# A nanobody against an SCP domain-containing protein from Saliceae

Target, the SCP domain-containing protein: MKMSKIALAIISLVSLATVHHAHAQDSPQDFLNAHNAARASVGVGPMRWDDKVAAFARSYINGLRDGCRMVHSGGPYGENLAWGSPDLAGTGAVKMWVDERANYDYNSNSCVGGQCLHYTQVVWRNSVRLGCAKVRCNNGAGTLISCNYDPPGNYNDQRPFEFISSS

Starting nanobody, numbered sequentially along the chain: QVQLVESGGGLVQAGGSLRLSCAASGITVNYYAMGWYRQAPGKERELVAGIQAGSSKGYYADSVKGRFTISRDNAKNTVYLQMNSLKPEDTAVYYCAANDSSSRGDDYWGQGTQVTVSS

Computed backbone of the complex, before any changes:
């Protein structure tokens, strides 16, 4: 069955618009996939997107736009913030956080050689709901991203996950 | 304990220059997102310059681009803000910040240093 030139052109334009729309690396599914890939690598169950957690993240980070402030909300969730300029993709922020794995020492449950606490929150076994938001700052200083985690992680005397040693 | 100590503020005429320093102890500045914020009376505190962990590239608010430069000296564990072509609108208290933007992480702030630009 052959499609007309007009039908092919319409499908091409819709496909280009759909591809352009779907190429945003800032969707809920993009944030989820990045988090859940890191969690899978250490045997931790996936998180689910939560619209209430995301609404909190969006409302808070919108209030930071004028000053481009990288300041925690003090809210009820765990909270990873990222900043980049001129832009920062949502999946790029998650990659920055997960790359901190290189600094996490499981045996001592500590950061060695650098920060690791973005990573430990990403892979925190008891955090099961995720909500994220991204905003461009009004003062030109860049882009802010917030991801929030419910329940919160990074309790001082707990590990992010259980590591089953092979014997 | 973590301390950030700003210095280099003062009174300067419009068109002049100042260099602010932020000497850190208790953290390694190369491991943190470091920023200079300012707050004028009656205004919100705003980020004017930042530098990401492990990076030499600065980021700037539009109001200071081309005039201000942030830098980090890892050997001295110090962050600088070079402020050139100063304007009366740059008058504010300037704060150094080290952001541990991770969940349950602490943010660290200096006490601030006053910059006053006279016309």
């Amino acid at each position: 069955m052959k499609m007309s030139k007009i039908a092919l052109a319409i499908i091409s334009l819709v496909s280009l618009a759909t591809v352009h729309h779907a190429h945003a690396q800032d969707s809920p599914q993009d944030f989820l996939n990045a988090h859940n890939a890191a969690r899978a690598s250490v045997g931790v169950g996936p998180m689910r997107w939560d619209d209430k957690v995301a609404a909190f993240a969006r409302s808070y980070i919108n209030g930071l736009r004028d000053g481009c402030r990288m300041v925690h909300s003090g809210g009820p969730y765990g909270e990873n913030l990222a900043w980049g300029s001129p832009d920062l993709a949502g999946t790029g922020a998650v990659k920055m956080w997960v790359d901190e794995r290189a600094n996490y020492d499981y045996n001592s449950n500590s950061c060695v050689g650098g920060q690791c606490l973005h990573y430990t929150q990403v892979v925190w076994r008891n955090s099961v709901r995720l909500g994220c938001a991204k905003v461009r700052c009004n003062n030109g200083a860049g882009t802010l991203i917030s991801c929030n985690y419910d329940p919160p992680g990074n309790y001082n005397d707990q590990r992010p996950f259980e590591f089953i040693s092979s014997s | 304990q973590v301390q950030l100590v700003e210095s280099g503020g003062g009174l300067v005429q419009a068109g002049g220059s100042l260099r602010l320093s932020c000497a850190a102890s208790g953290i390694t500045v190369n491991y943190y997102a470091m920023g200079w914020y300012r707050q004028a009376p009656g205004k919100e505190r705003e980020l004017v310059a930042g530098i990401q962990a492990g990076s030499s590239k600065g980021y700037y608010a539009d109001s200071v681009k081309g005039r201000f430069t942030i830098s980090r000296d890892n050997a001295k564990n110090t962050v600088y803000l070079q402020m050139n072509s100063l304007k009366p609108e740059d008058t504010a208290v300037y704060y150094c910040a080290a952001n541990d933007s991770s969940s349950r992480g602490d943010d660290y702030w200096g006490q601030g240093t006053q910059v006053t630009v006279s016309s």

All structures and binding outcomes here are computational predictions, and none has been measured.

## The CDR3 serines around target H118

Design 1 applies I51A + S102D + S103G to the starting nanobody, the initial running best. Binder I51 grazes target W83, and binder S102 rests on target L117 and H118. Binder S103 hydrogen-bonds to target E79, N80, Q121 and N154. The combination is predicted to destabilize the complex severely, and no reliable pose emerges. Glycine removes the hydroxyl at 103 and loosens the backbone, which may matter, but the three effects cannot be separated.

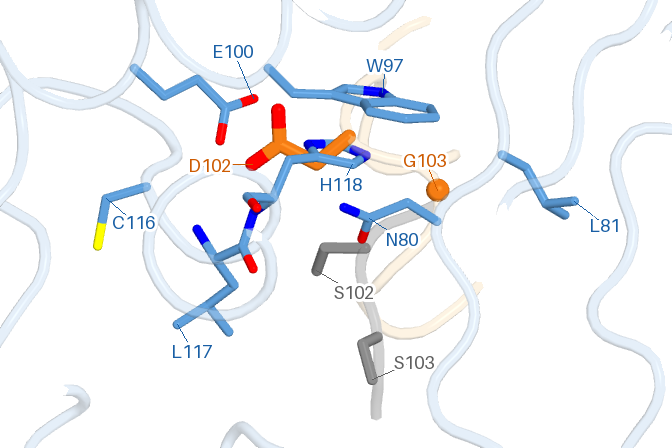
Binder S103G and S102D, overlaid on the earlier pose near target N80, L81, L117 and H118, with old side chains gray, new ones orange and target residues blue. Dashes in these pictures mark polar contacts in a single prediction; the text follows the consensus of the predictions, so the two can differ.

Design 2 tries S101T + S103H. Binder S101 lies against target M70 and L81 and hydrogen-bonds to L81 and H118, while S103 sits by target G78 and Q121. Binding is predicted to diminish sharply, again without a dependable pose. Threonine adds only a methyl group, so the likelier problem is a histidine ring in a space that suits serine.

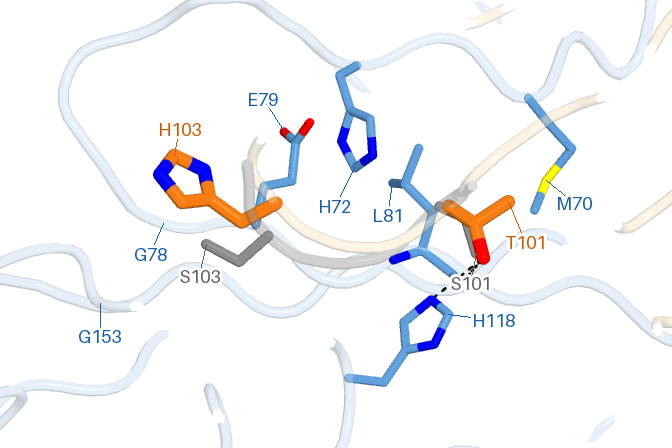
Binder S103H and S101T with target M70, H72, E79, L81 and H118.

Design 3 combines Y32F + Y59W + S102T. Binder Y32 brushes target Q115, Y59 leans on target W83 and S85, and the S102 backbone bonds to target H72 and H118. These substitutions are predicted to destabilize the complex greatly. Each is chemically conservative, and with no trustworthy pose the cause remains unclear.

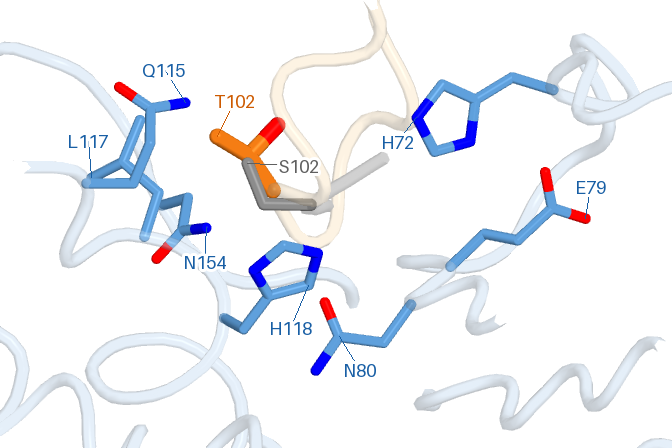
Binder S102T, superimposed on the earlier pose beside target H72, L117 and H118.

In design 4, G50L + S101Y replaces a glycine at the edge of target W83 and the serine beside target L81 and H118. The pair is predicted to diminish binding strongly, and the model cannot place the nanobody with confidence. Both substitutions add considerable bulk, so crowding is plausible at either site.

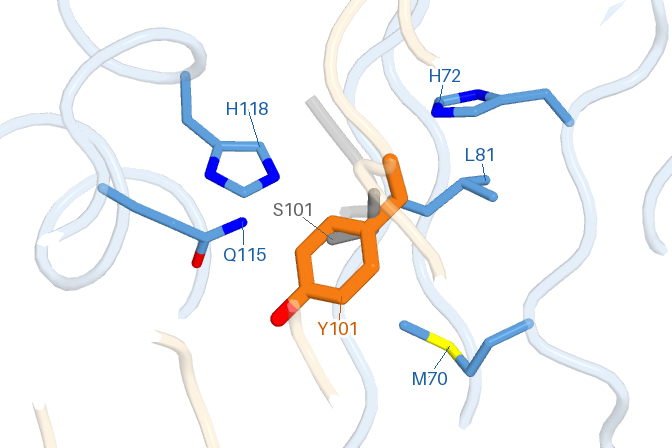
Binder S101Y among target M70, H72, L81, Q115 and H118.

Design 5 makes D100E + S102N. Binder D100 hydrogen-bonds to target H72 and Q115, and S102 contacts target H72, L117 and H118. This design is predicted to destabilize the complex, though less drastically than the earlier ones. Binder E100 only skims its former partners. N102 keeps the bond to target H72 and reaches the L117 backbone but loses H118, and binder S101 comes away from target M70. The longer side chains may shift the loop out of its close fit.

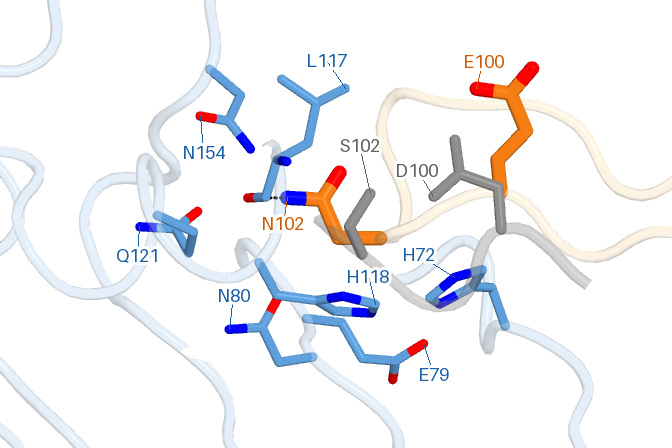
Binder S102N and D100E near target H72, L117 and H118.

Design 6 carries Y31I + S101R. Binder Y31 covers target G113 and G114 and bonds to the G113 backbone, while S101 bridges target L81 and H118. Binding is predicted to diminish greatly, with no credible pose. Isoleucine lacks tyrosine's flat ring and hydroxyl, and arginine may be too long for position 101. Either could be responsible.

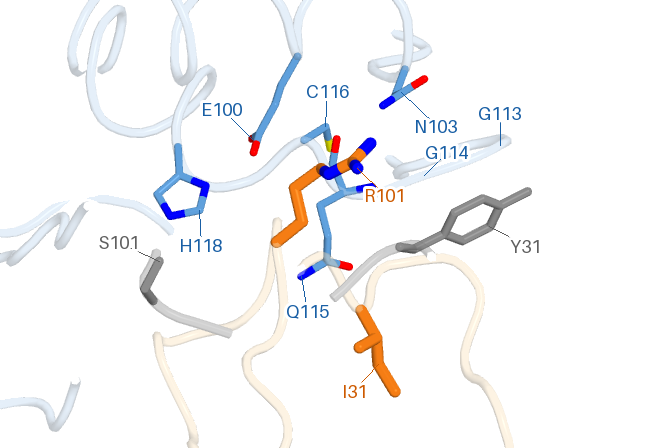
Binder S101R and Y31I, laid over the earlier pose near target G113, G114, Q115 and H118.

## CDR1 and CDR2 beside target Q115 and W83

Design 7 tests Y32N + I51M, at binder residues that lightly touch target Q115 and W83, respectively. The substitutions are predicted to destabilize the complex severely, leaving its arrangement uncertain. Such faint contacts do not explain the result, although these residues could help shape the binder's own loops.

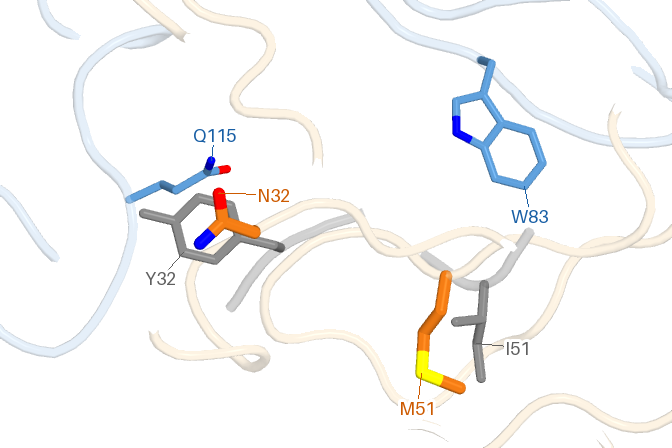
Binder Y32N and I51M with target W83 and Q115.

Design 8 introduces Y32H + Y59L + S102E. Binder Y32 is at the fringe of target Q115, Y59 lies on target W83 and S85, and S102 sits against target L117 and H118. Together they are predicted to boost binding substantially, and all three enter the running best.

Binder H32 now hydrogen-bonds to target Q115. L59 keeps tyrosine's partners and adds target G84 and A141, while binder A33 settles against W83. In contrast, E102 makes only glancing contacts, and binder S101 turns toward target Q115, giving up its M70 packing and its backbone pairing with L81. The gain therefore probably comes from position 32, 59 or both, though no substitution is isolated.

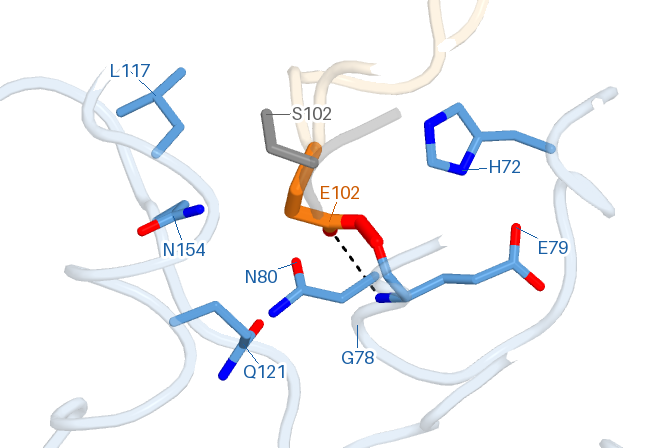
Binder S102E near target H72, E79 and L117.

## CDR3 along target H72

Design 9 adds E102P + D107K to the new running best. Binder E102 grazes target H72, E79 and L117, while D107 rests on target V71 and bonds to the H72 backbone. The complex is predicted to be heavily destabilized, and no reliable pose is found. Proline constrains the loop and removes a backbone hydrogen-bond donor. Lysine reverses the charge at 107 and cannot accept a hydrogen bond as aspartate does. Both may contribute.

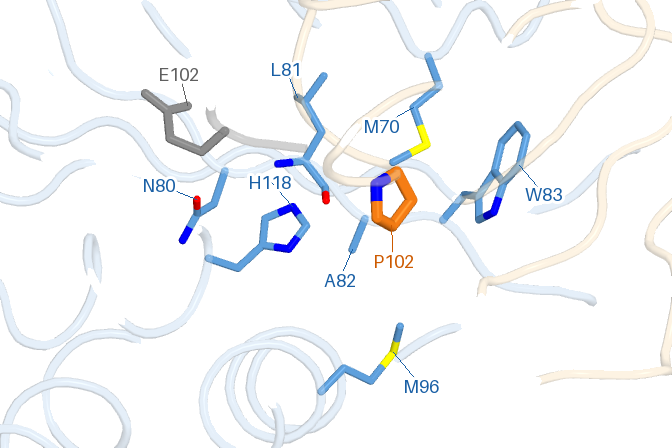
Binder E102P, overlaid on the earlier pose near target N80, L81 and H118.

Design 10 makes S101T + E102S. In the running best, binder S101 contacts target Q115, and E102 is only loosely engaged. The pair is predicted to stabilize the complex, and it joins H32 and L59 in the running best.

Binder T101 packs against target M70 and L81 and hydrogen-bonds to L81 and H118. The restored S102 recovers its backbone bonds to target H72 and H118, and binder S103 gains bonds to target E79, N80 and N154. Small hydroxyl-bearing residues appear to let the loop seat closely. Threonine's own share is unknown, since the starting serine has the same partners. Its presence here does point to S103H as the main liability in design 2.

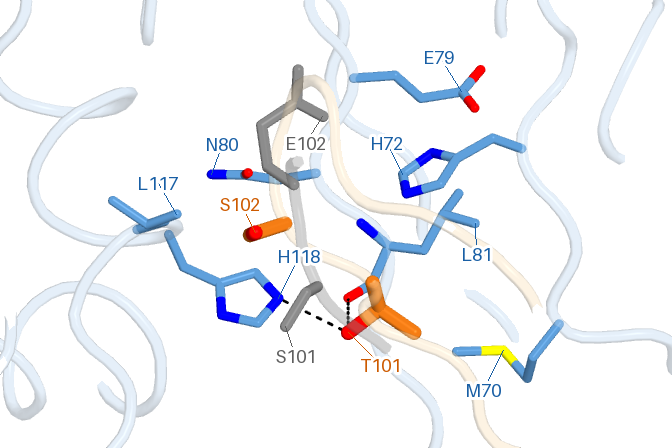
Binder S101T and E102S with target M70, H72, L81, L117 and H118.

Design 11 tries G105A + D107N. Binder G105 just reaches target H72, and D107 contacts target V71 and the H72 backbone. These small changes are predicted to diminish binding sharply. A105 still only brushes target H72, N107 loses aspartate's hydrogen bond and packing, and binder S103 lets go of target N80 and N154. The loop may depend on glycine's flexibility, aspartate's carboxylate or both.

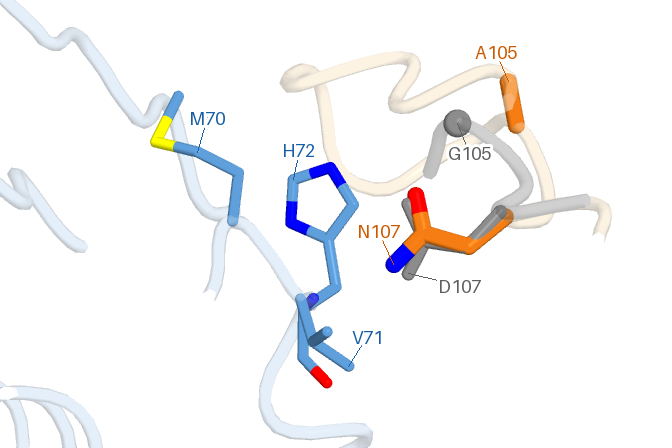
Binder D107N and G105A beside target M70, V71 and H72.

Design 12 pairs S103Q + G105T. Binder S103 is bonded to target E79, N80, Q121 and N154, and G105 lies at the edge of target H72. The complex is predicted to be strongly destabilized. Q103 loses that whole network and merely skims target H72, T105 finds no lasting partner, and binder T101 loses a bond to target L81. Glutamine is probably too long for serine's niche, although T105 could also distort the loop.

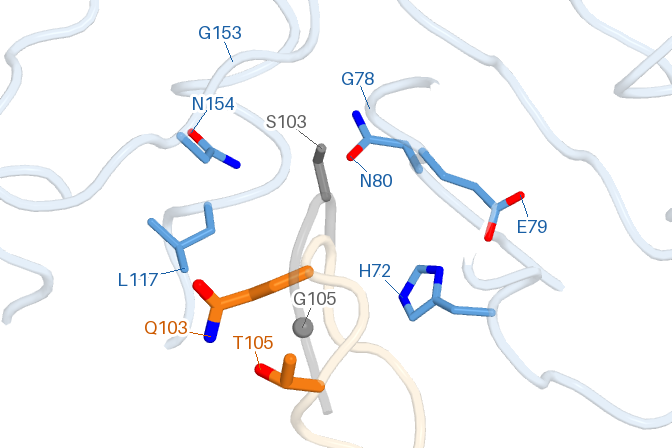
Binder S103Q and G105T near target H72, E79, N80 and N154.

Design 13 uses S103Q + R104W + G105H. It changes the same two positions along with binder R104, which lies on target N154 and Y155 and bonds to the N154 backbone. Binding is predicted to diminish greatly.

New contacts do form. Q103 bonds to the backbone of target G75 and Y77, W104 spreads over target P152 through Y155, and H105 meets target L117. However, binder N99, D100 and T101 lose bonds to target M70, H72 and L81, respectively. Extra contact at the loop's tip apparently does not make up for disturbing the residues that lead into it.

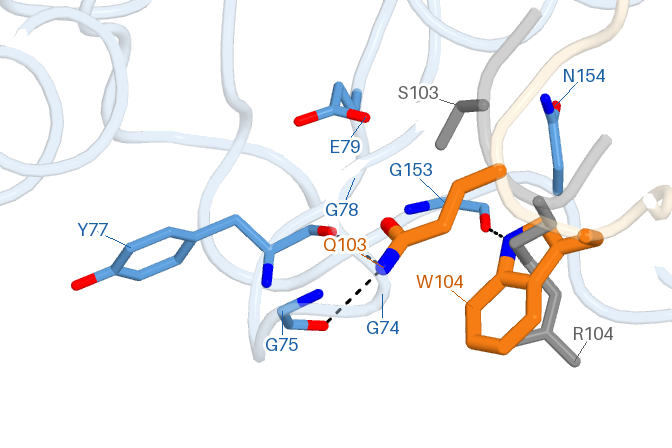
Binder S103Q and R104W with target G75, Y77, E79, G153 and N154.

## Binder position 50 and target W83

Design 14 applies Y31S + G50K. Binder Y31 covers target G113 and G114, and G50 sits just within reach of target W83. The substitutions are predicted to destabilize the complex considerably. S31 gains a backbone bond to target Q115 but leaves the glycines uncovered. K50 presses against target M70 and W83, while binder L47 loses its bond to target N139 and D107 slips off target V71. The missing ring and a charge placed among hydrophobic side chains are both plausible costs.

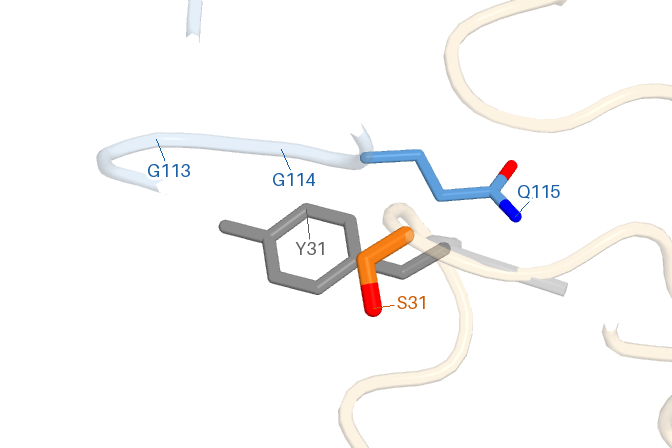
Binder Y31S beside target G113, G114 and Q115.

Design 15 makes G50P + S102P, at the glycine near target W83 and the serine whose backbone bonds to target H72 and H118. The pair is predicted to diminish binding severely, and no dependable pose remains. Proline could disrupt the binder's strand at 50 or its backbone bonding at 102.

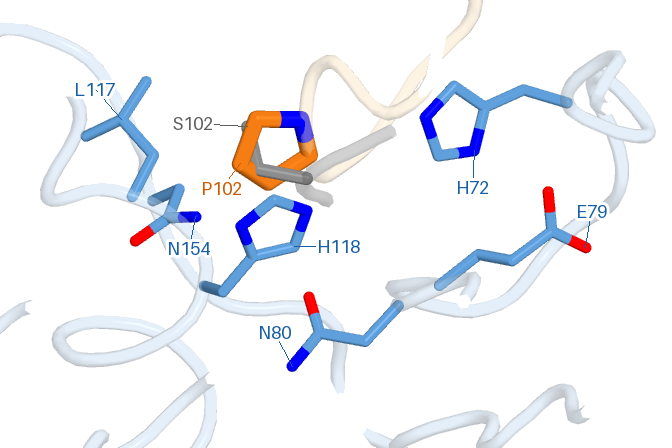
Binder S102P near target H72, L117 and H118.

## The whole interface

The best design overall is design 10, which differs from the start by Y32H + Y59L + S101T. It is predicted to boost binding greatly over the starting nanobody, with a confidently modelled interface.

Its sequence is: QVQLVESGGGLVQAGGSLRLSCAASGITVNYHAMGWYRQAPGKERELVAGIQAGSSKGLYADSVKGRFTISRDNAKNTVYLQMNSLKPEDTAVYYCAANDTSSRGDDYWGQGTQVTVSS

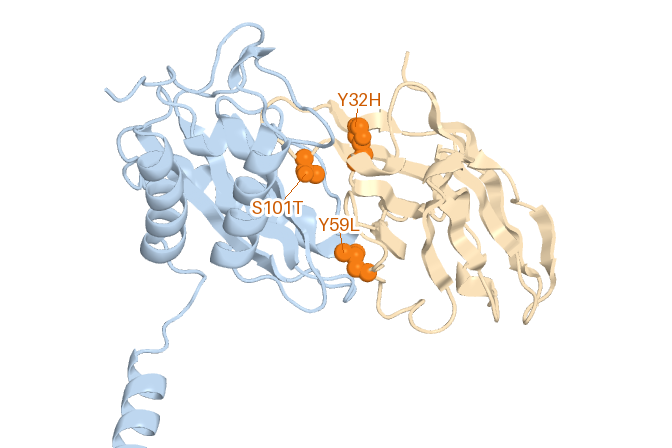
The final complex, with the target pale blue, the binder pale orange and side chains that differ from the start as orange spheres.

The predictions favor a compact CDR3 that hydrogen-bonds closely to target M70, H72, E79 through L81, and H118. That means threonine or serine at binder 101 and serine at 103. Serine also makes the fullest contacts at 102, although glutamate is tolerated alongside H32 and L59. The favored designs keep D100, R104, G105 and D107.

Outside CDR3, they keep a tyrosine at 31 over the target's glycines and a glycine at 50 beside target W83. Leucine at 59 fills out the contact around W83. It arrives together with histidine at 32, whose bond to target Q115 is not evident in the best design. Binder framework residues Y37, L47 and D62 hold the target near G67 through M70 and at N139, but no substitution tests them.

The predictions argue against bulky residues at 50, 101 and 103, proline at 102, and losing the carboxylate at 107, though each is seen only in combination with other changes. Above all, they disfavor new contacts that come at the expense of the CDR3 hydrogen-bond network.